Nanobody variants against a DUF2249 domain-containing protein

The surface this nanobody covers is mostly helical, with a little strand and loop, and it mixes charged and polar side chains with hydrophobic ones. It belongs to the target, a DUF2249 domain-containing protein from Bacillales. All structures and changes in binding described here come from computation, not measurement.

Target sequence: MTNYAATVIVTEYPPHLKHKAIFETFKKLQPSEAMLIVNDHDPIPLRYQLDSMYENKFDWEYIEQGPDVFQIKIEKI

Starting nanobody: QLQLVESGGGLVQPGGSLRLSCEASGFTVSEDIIYWYRQAPGKQRELVAFIFDESLPDYADSVKGRFTISRDNAKNTVYLQMNSLRPEDTAIYYCAKLDDSPDDEGSYWGKGTPVTVSS

Computed backbone of the complex, before any changes:
Amino acid sequence: MTNYAATVIVTEYPPHLKHKAIFETFKKLQPSEAMLIVNDHDPIPLRYQLDSMYENKFDWEYIEQGPDVFQIKIEKI
Amino acid sequence: QLQLVESGGGLVQPGGSLRLSCEASGFTVSEDIIYWYRQAPGKQRELVAFIFDESLPDYADSVKGRFTISRDNAKNTVYLQMNSLRPEDTAIYYCAKLDDSPDDEGSYWGKGTPVTVSS
């Protein structure tokens, strides 16, 4: 069982606050800690934002890949 | 009715400074994340900086230590102070209010303000 330092259930946030919730959580992670994202669609724009800001400083792993639920593990390197 | 308007771009010599402004209307900047992106000619848009309403701002590694994002809630405006500018910073700079909606209903972009860093 993977232990997560935090879980963000994205569907509980208004659309304009979803990235804020995710980025605040990611910034609080220590190296080698991971967070889980739970969303109702594939958050591809988030992946590009993380690539822009944190290239080579995180890992992205799909835990569940749709069609109705997407769970992504994001580990801080 | 939601609108973002960038200003403050221009031509500047390497090592110079500019302050960009992003004035919002139709929503409150203190309740959202405001992003600065830039797009150099022939390249994809890239995220440069963003600011949370109560969190420390964050920056792309390429601008860290040179750029500072800030917010004036009374003016509903976000600023990007750009110091020690380099020719590689030449781009059109956009402010944005984004979410992860696949149909972009919660995403708004300004028209951009051009910045040229050249001797």

Residues are numbered sequentially along each chain, not by an antibody scheme. Every mutation is in the binder, and each candidate is built on and compared with the current lead, initially the starting nanobody.

(1) Q: What does Ile33→Met do in CDR1? A: It is predicted to strengthen binding, and this candidate becomes the current lead. Isoleucine rests against target His19 and Lys20; methionine keeps both and also reaches Phe23, which suggests that a longer, flexible chain fits this patch better. Elsewhere, binder Asp100 gains a hydrogen bond to target His41, while binder Phe52 and Pro102 let go of target Phe23 and His41, respectively.

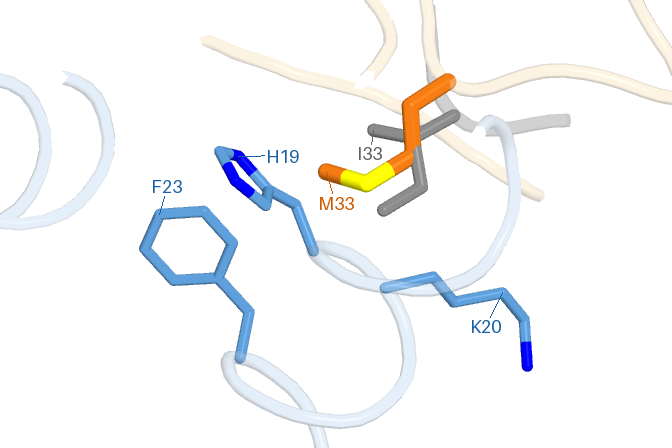
Ile33→Met, with the old side chain in gray, the new one in orange, and target His19, Lys20 and Phe23 in blue. Here and below, any dashes link polar atoms that lie close in one sampled model; the text follows the consensus of the predictions, so the two can differ.

(2) Q: How does Met33→Leu/Asp103→Tyr fare, spanning CDR1 and CDR3? A: Predicted binding is about the same, so the current lead stays. Leucine keeps target His19 and Phe23 but loses Lys20. Tyr103 meets target Asp40 and His41, where aspartate had no lasting partner. Binder Tyr35 gains a hydrogen bond to target Gln49, but binder Asp99 and Asp100 lose their hold on target Pro15. The gains and losses may cancel.

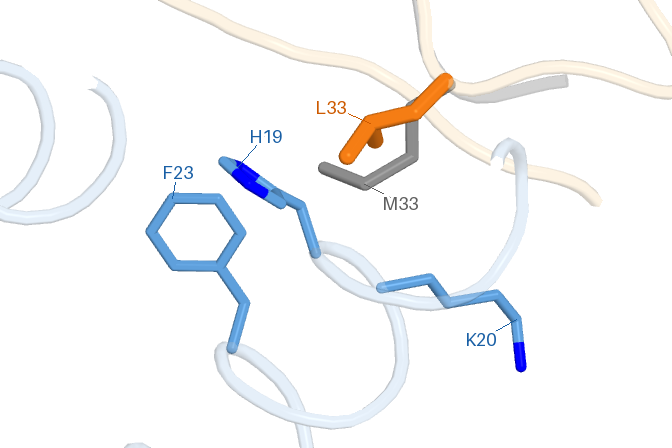
Met33→Leu beside target His19, Lys20 and Phe23.

(3) Q: What follows from Phe50→Ile in CDR2? A: The modelled interaction gets weaker, and phenylalanine stays. Both side chains lie against target Phe23 and Met53, and neighbouring contacts shift in both directions. A broad aromatic ring probably covers this hydrophobic pair more fully than a smaller, branched chain.

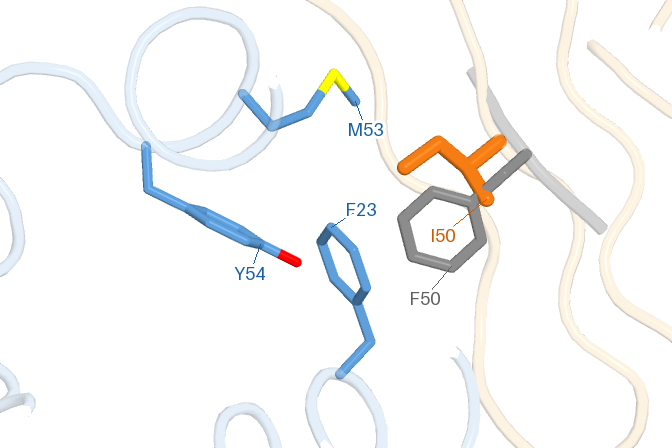
Phe50→Ile with target Phe23, Met53 and Tyr54.

(4) Q: What happens with Asp100→Ile in CDR3? A: This candidate is predicted to bind worse and is set aside. Aspartate sits against target Lys18, hydrogen-bonds to His41 and makes a backbone hydrogen bond with Pro15. Isoleucine touches target Val10, Lys18 and His19 but makes neither bond. Added hydrophobic contact apparently cannot replace the polar anchoring.

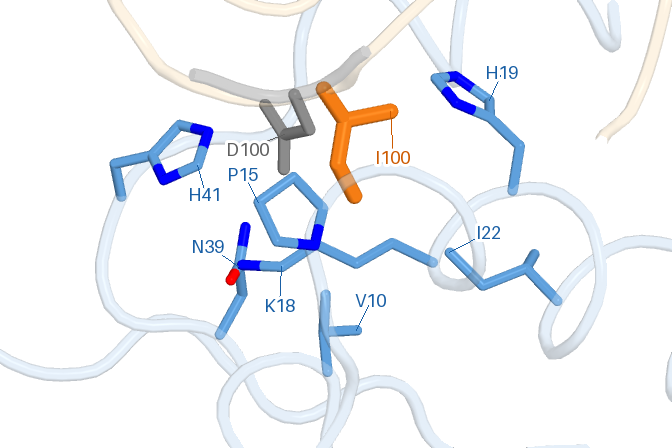
Asp100→Ile among target Val10, Pro15, Lys18, His19 and His41.

(5) Q: What if two CDR3 acids become amides, in Asp99→Asn/Asp100→Asn? A: The pair is inferior by the score and is dropped. Asp99 leans on target Pro15 and His16, whereas Asn99 only grazes Pro15. Asn100 touches target His19 in place of aspartate's links to Pro15, Lys18 and His41. Since the shapes hardly change, charge or hydrogen-bonding pattern likely matters, though neither mutation can be blamed alone.

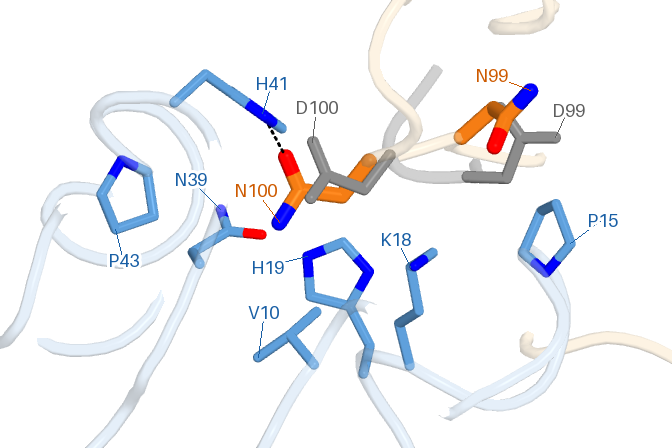
Asp99→Asn/Asp100→Asn near target Pro15, Lys18, His19 and His41.

(6) Q: What comes of Glu31→Tyr/Asp100→Lys, in CDR1 and CDR3? A: Together they are predicted to weaken binding greatly, and neither is kept. Glu31 only brushes target His16 in the current lead, while Asp100 engages target Pro15, Lys18 and His41. The candidate cannot be placed reliably on the target, so its contacts are unknown. Repulsion between the new lysine and target Lys18 is one possible cause.

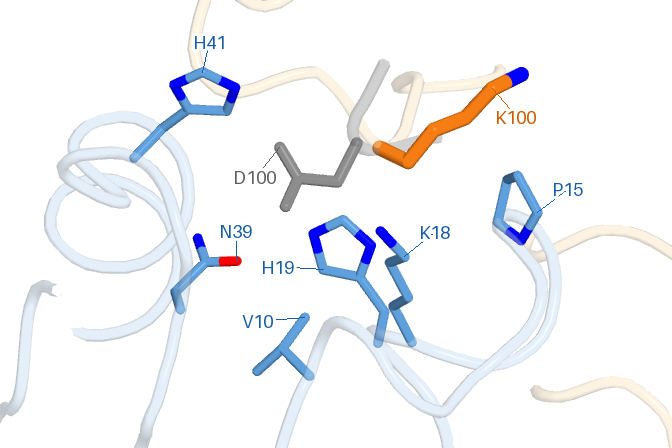
Asp100→Lys with target Pro15, Lys18, His19 and His41.

(7) Q: And Asp58→Gly/Asp100→Tyr, in CDR2 and CDR3? A: The modelled interaction gets far weaker, leaving the current lead in place. Binder Asp58 forms a salt bridge with target Lys27, hydrogen-bonds to Tyr54 and touches Met53, and glycine has no side chain for that work. No trustworthy arrangement of the new complex emerges, perhaps because two polar anchors are replaced at once.

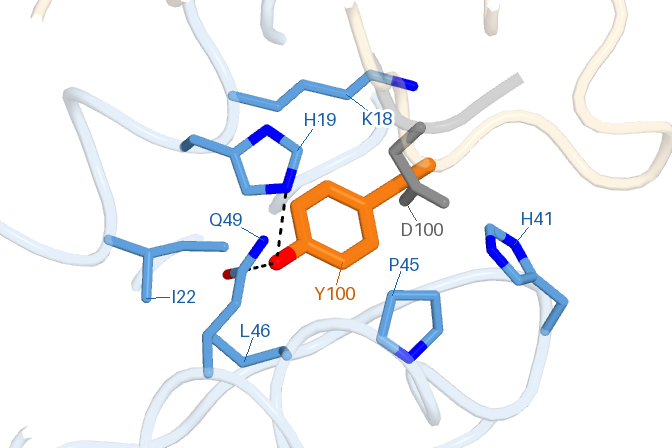
Asp100→Tyr with target Lys18, His19, Ile22 and His41.

(8) Q: What is the effect of Asp32→Tyr in CDR1? A: The candidate is predicted to bind better and becomes the current lead, carrying Tyr32 and Met33. Old and new side chains both rest on target His16, so the contacts alone do not explain the gain. An aromatic ring may offer the histidine a broader surface than a short carboxylate does.

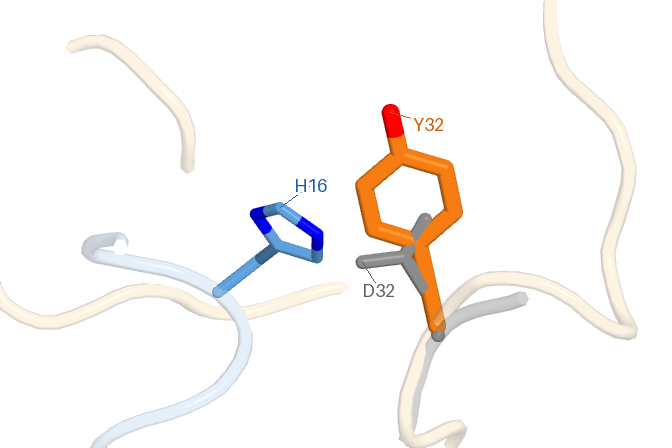
Asp32→Tyr beside target His16.

(9) Q: How does Phe52→Trp in CDR2 compare? A: It is inferior by the score, so Phe52 remains. Either ring contacts target Leu17 and Lys20. Other shifts even look helpful: binder Asp58 gains a salt bridge to target Lys27, and binder Asp53 is no longer near the like charge of target Glu24. The contacts leave the loss unexplained, although the larger ring may fit less comfortably.

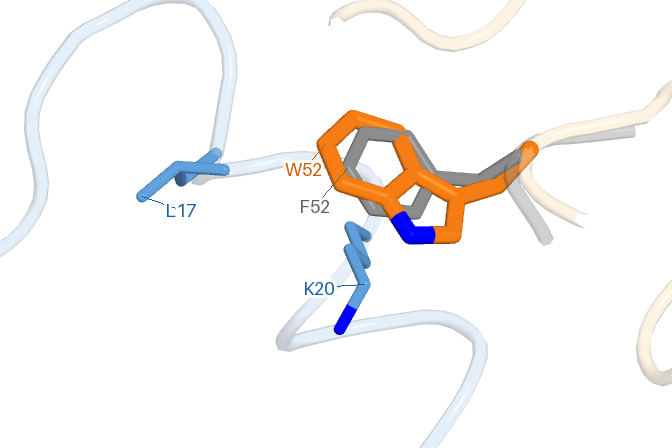
Phe52→Trp with target Leu17 and Lys20.

(10) Q: What about Tyr35→Leu/Tyr59→Ala, in CDR1 and CDR2? A: Predicted binding weakens, and both tyrosines stay. Tyr35 lightly touches target His19, Phe23 and Gln49, and leucine skims only Gln49; position 59 grazes target Met53 either way. New salt bridges appear elsewhere, but binder Met33 loses target Lys20 and binder Asp100 loses its bond to target His41. One or both rings may help position their neighbours.

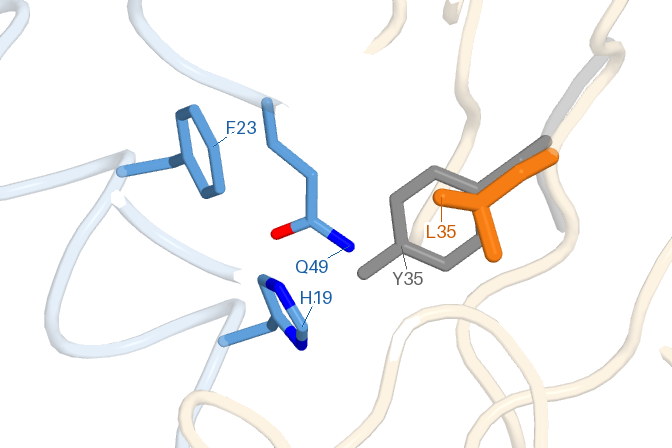
Tyr35→Leu near target His19, Phe23 and Gln49.

(11) Q: Where does Ser55→Asp/Asp100→Tyr, in CDR2 and CDR3, land? A: It is predicted to bind worse and is not carried forward. Position 55 remains at the fringe of target Lys27. Tyr100 spreads over target Val10, Lys18, His19, Ile22 and Asn39, hydrogen-bonding to the last, but gives up aspartate's bonds to Pro15 and His41. As in candidate 4, those bonds seem worth more than wider contact, though Asp55 may contribute.

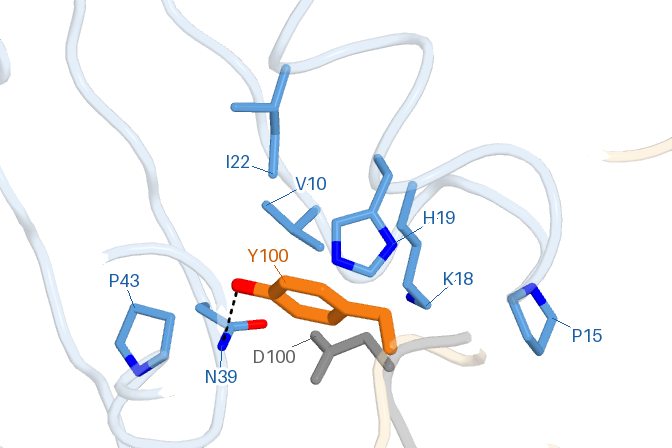
Asp100→Tyr among target Val10, Lys18, His19, Ile22 and Asn39.

(12) Q: What does Tyr32→Leu/Leu56→Tyr do across CDR1 and CDR2? A: The modelled interaction becomes much weaker, and the pair is discarded. Leu32 still meets target His16. Leu56 lies along target Lys20 and Glu24, but tyrosine leaves both and scarcely reaches Lys27. That lost packing and the missing ring at position 32 could each play a part.

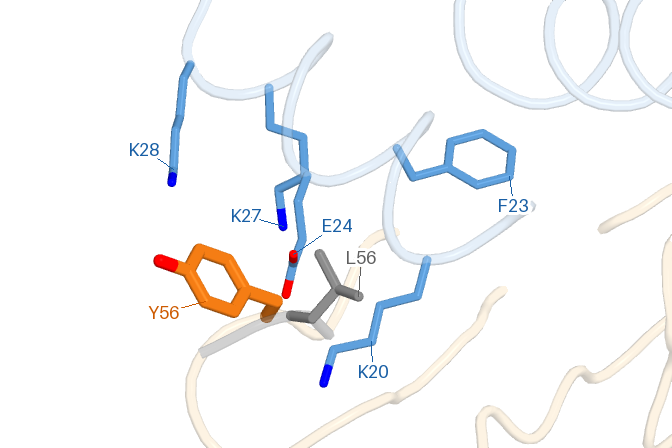
Leu56→Tyr with target Lys20, Phe23, Glu24 and Lys27.

(13) Q: How does Met33→Leu/Glu105→Gly, in CDR1 and CDR3, turn out? A: It is far inferior by the score, so the current lead holds. Leu33 keeps target His19, Lys20 and Phe23, and position 105 has no stable target partner before or after. Binder Ala60 and Asp100 slip off target Met53 and Lys18, respectively, which hardly explains so large a drop. Because candidate 2 tolerates Leu33 in a different setting, glycine may be loosening CDR3, but it is not tested alone.

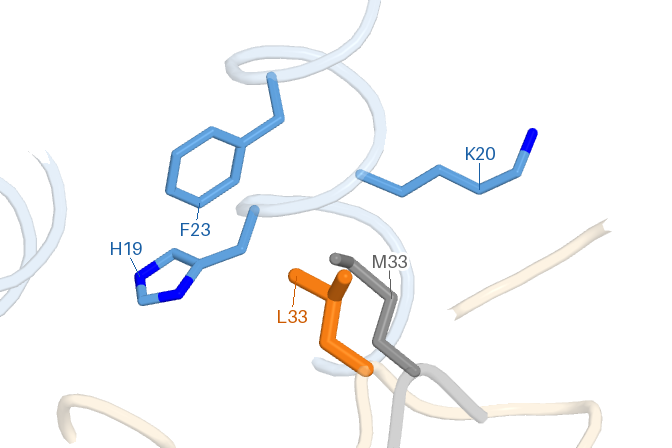
Met33→Leu with target His19, Lys20 and Phe23.

(14) Q: What results from Tyr32→Asp/Asp99→Asn, in CDR1 and CDR3? A: The pair is predicted to weaken binding and is left behind. Position 32 still touches target His16, and position 99 still touches target Pro15 and His16; only binder Ala60's contact with target Met53 disappears. Undoing the gain of candidate 8 could account for the result, so the share of Asn99 is uncertain.

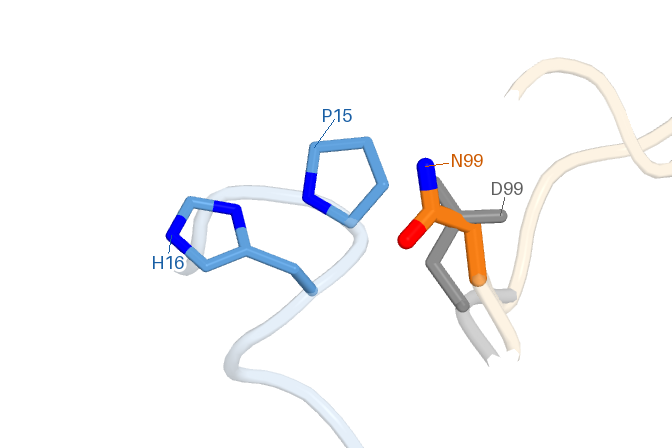
Asp99→Asn beside target Pro15 and His16.

(15) Q: What happens when CDR2 swaps isomers, with Leu56→Ile? A: The candidate is predicted to bind worse, and leucine is retained. Isoleucine keeps target Glu24 and adds a backbone hydrogen bond to Lys27 but loses Lys20, while binder Ala60 parts from target Met53. Branching nearer the backbone may suit this stretch of helix less well.

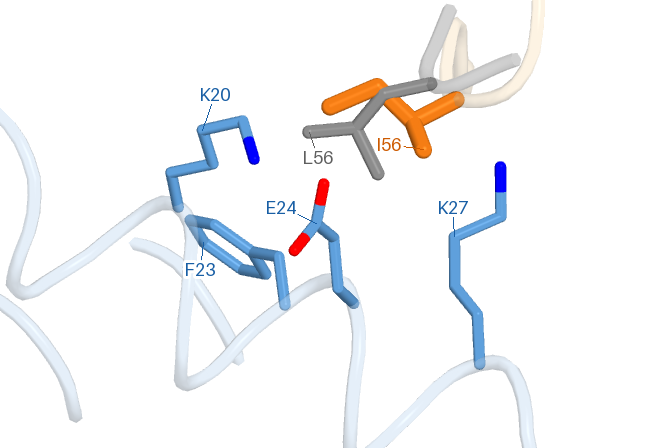
Leu56→Ile near target Lys20, Phe23, Glu24 and Lys27.

(16) Q: How does Ser55→Tyr/Pro57→Ile fare in CDR2? A: It is superior by the score and becomes the current lead. Tyr55 has no persistent target contact, where serine skimmed target Lys27, and position 57 keeps its backbone hydrogen bond to that lysine. The gains are next door: binder Leu56 now presses against target Lys27, and binder Asp58 forms a salt bridge with it. Binder Asp53 also escapes the like charge of target Glu24. The pair may let the loop settle more favorably, with neither mutation separately creditable.

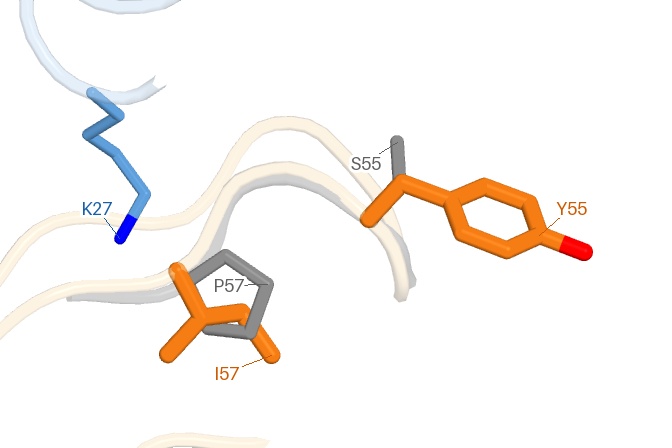
Ser55→Tyr/Pro57→Ile beside target Lys27.

(17) Q: What does Leu56→Asp do in CDR2? A: The modelled interaction weakens sharply, and the mutation is rejected. Leucine nestles among target Lys20, Phe23, Glu24 and Lys27. Aspartate gains a salt bridge to Lys20 but abandons Phe23 and Lys27 and brings negative charge close to Glu24; binder Asp58 also loses its salt bridge. The new ion pair seems a poor exchange for hydrophobic packing.

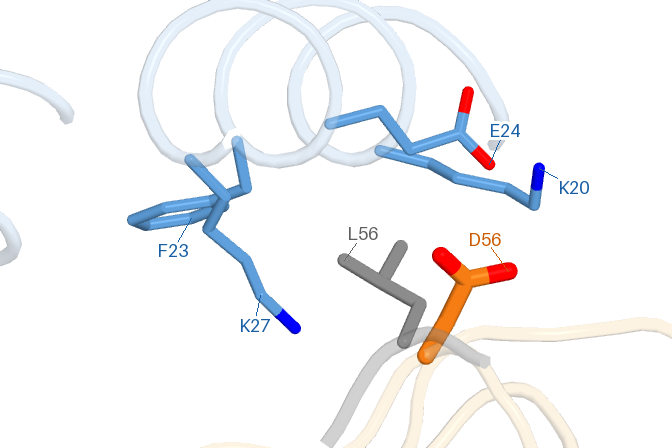
Leu56→Asp with target Lys20, Phe23, Glu24 and Lys27.

The best design overall is candidate 16, which carries Asp32→Tyr/Ile33→Met/Ser55→Tyr/Pro57→Ile and is predicted to bind far better than the starting nanobody.

Final sequence: QLQLVESGGGLVQPGGSLRLSCEASGFTVSEYMIYWYRQAPGKQRELVAFIFDEYLIDYADSVKGRFTISRDNAKNTVYLQMNSLRPEDTAIYYCAKLDDSPDDEGSYWGKGTPVTVSS

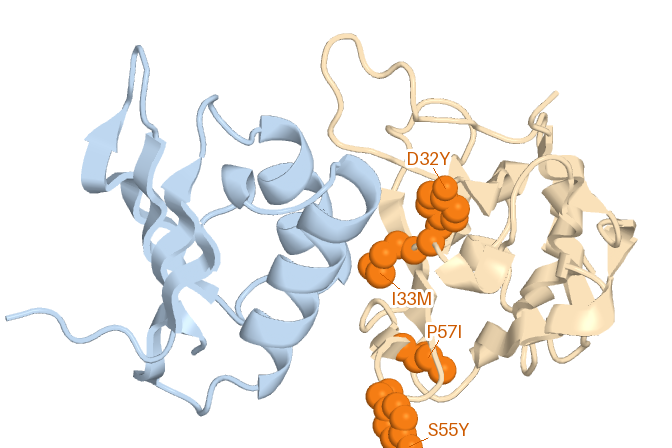
The whole final complex, with the target in pale blue, the binder in pale orange and the side chains that differ from the start as orange spheres.

What does this target want from a binder? The predictions favor well-fitted hydrophobic cover around target Lys20, Phe23 and Met53, supplied by binder Met33, Phe50, Phe52 and Leu56, along with an aromatic Tyr32 against target His16. They also favor polar anchors on either side: binder Asp100 by target Pro15, Lys18 and His41, and probably binder Asp58 by target Lys27 and Tyr54. Binder Tyr55 and Ile57 are favored as a pair, apparently through loop shape.

The same predictions argue against replacing binder Asp100, shrinking Phe50, enlarging Phe52, or putting a negative charge or a different shape at position 56. Paired mutations also suggest caution with binder Tyr35, Tyr59 and Glu105, which may support the interface even when they make little contact with the target.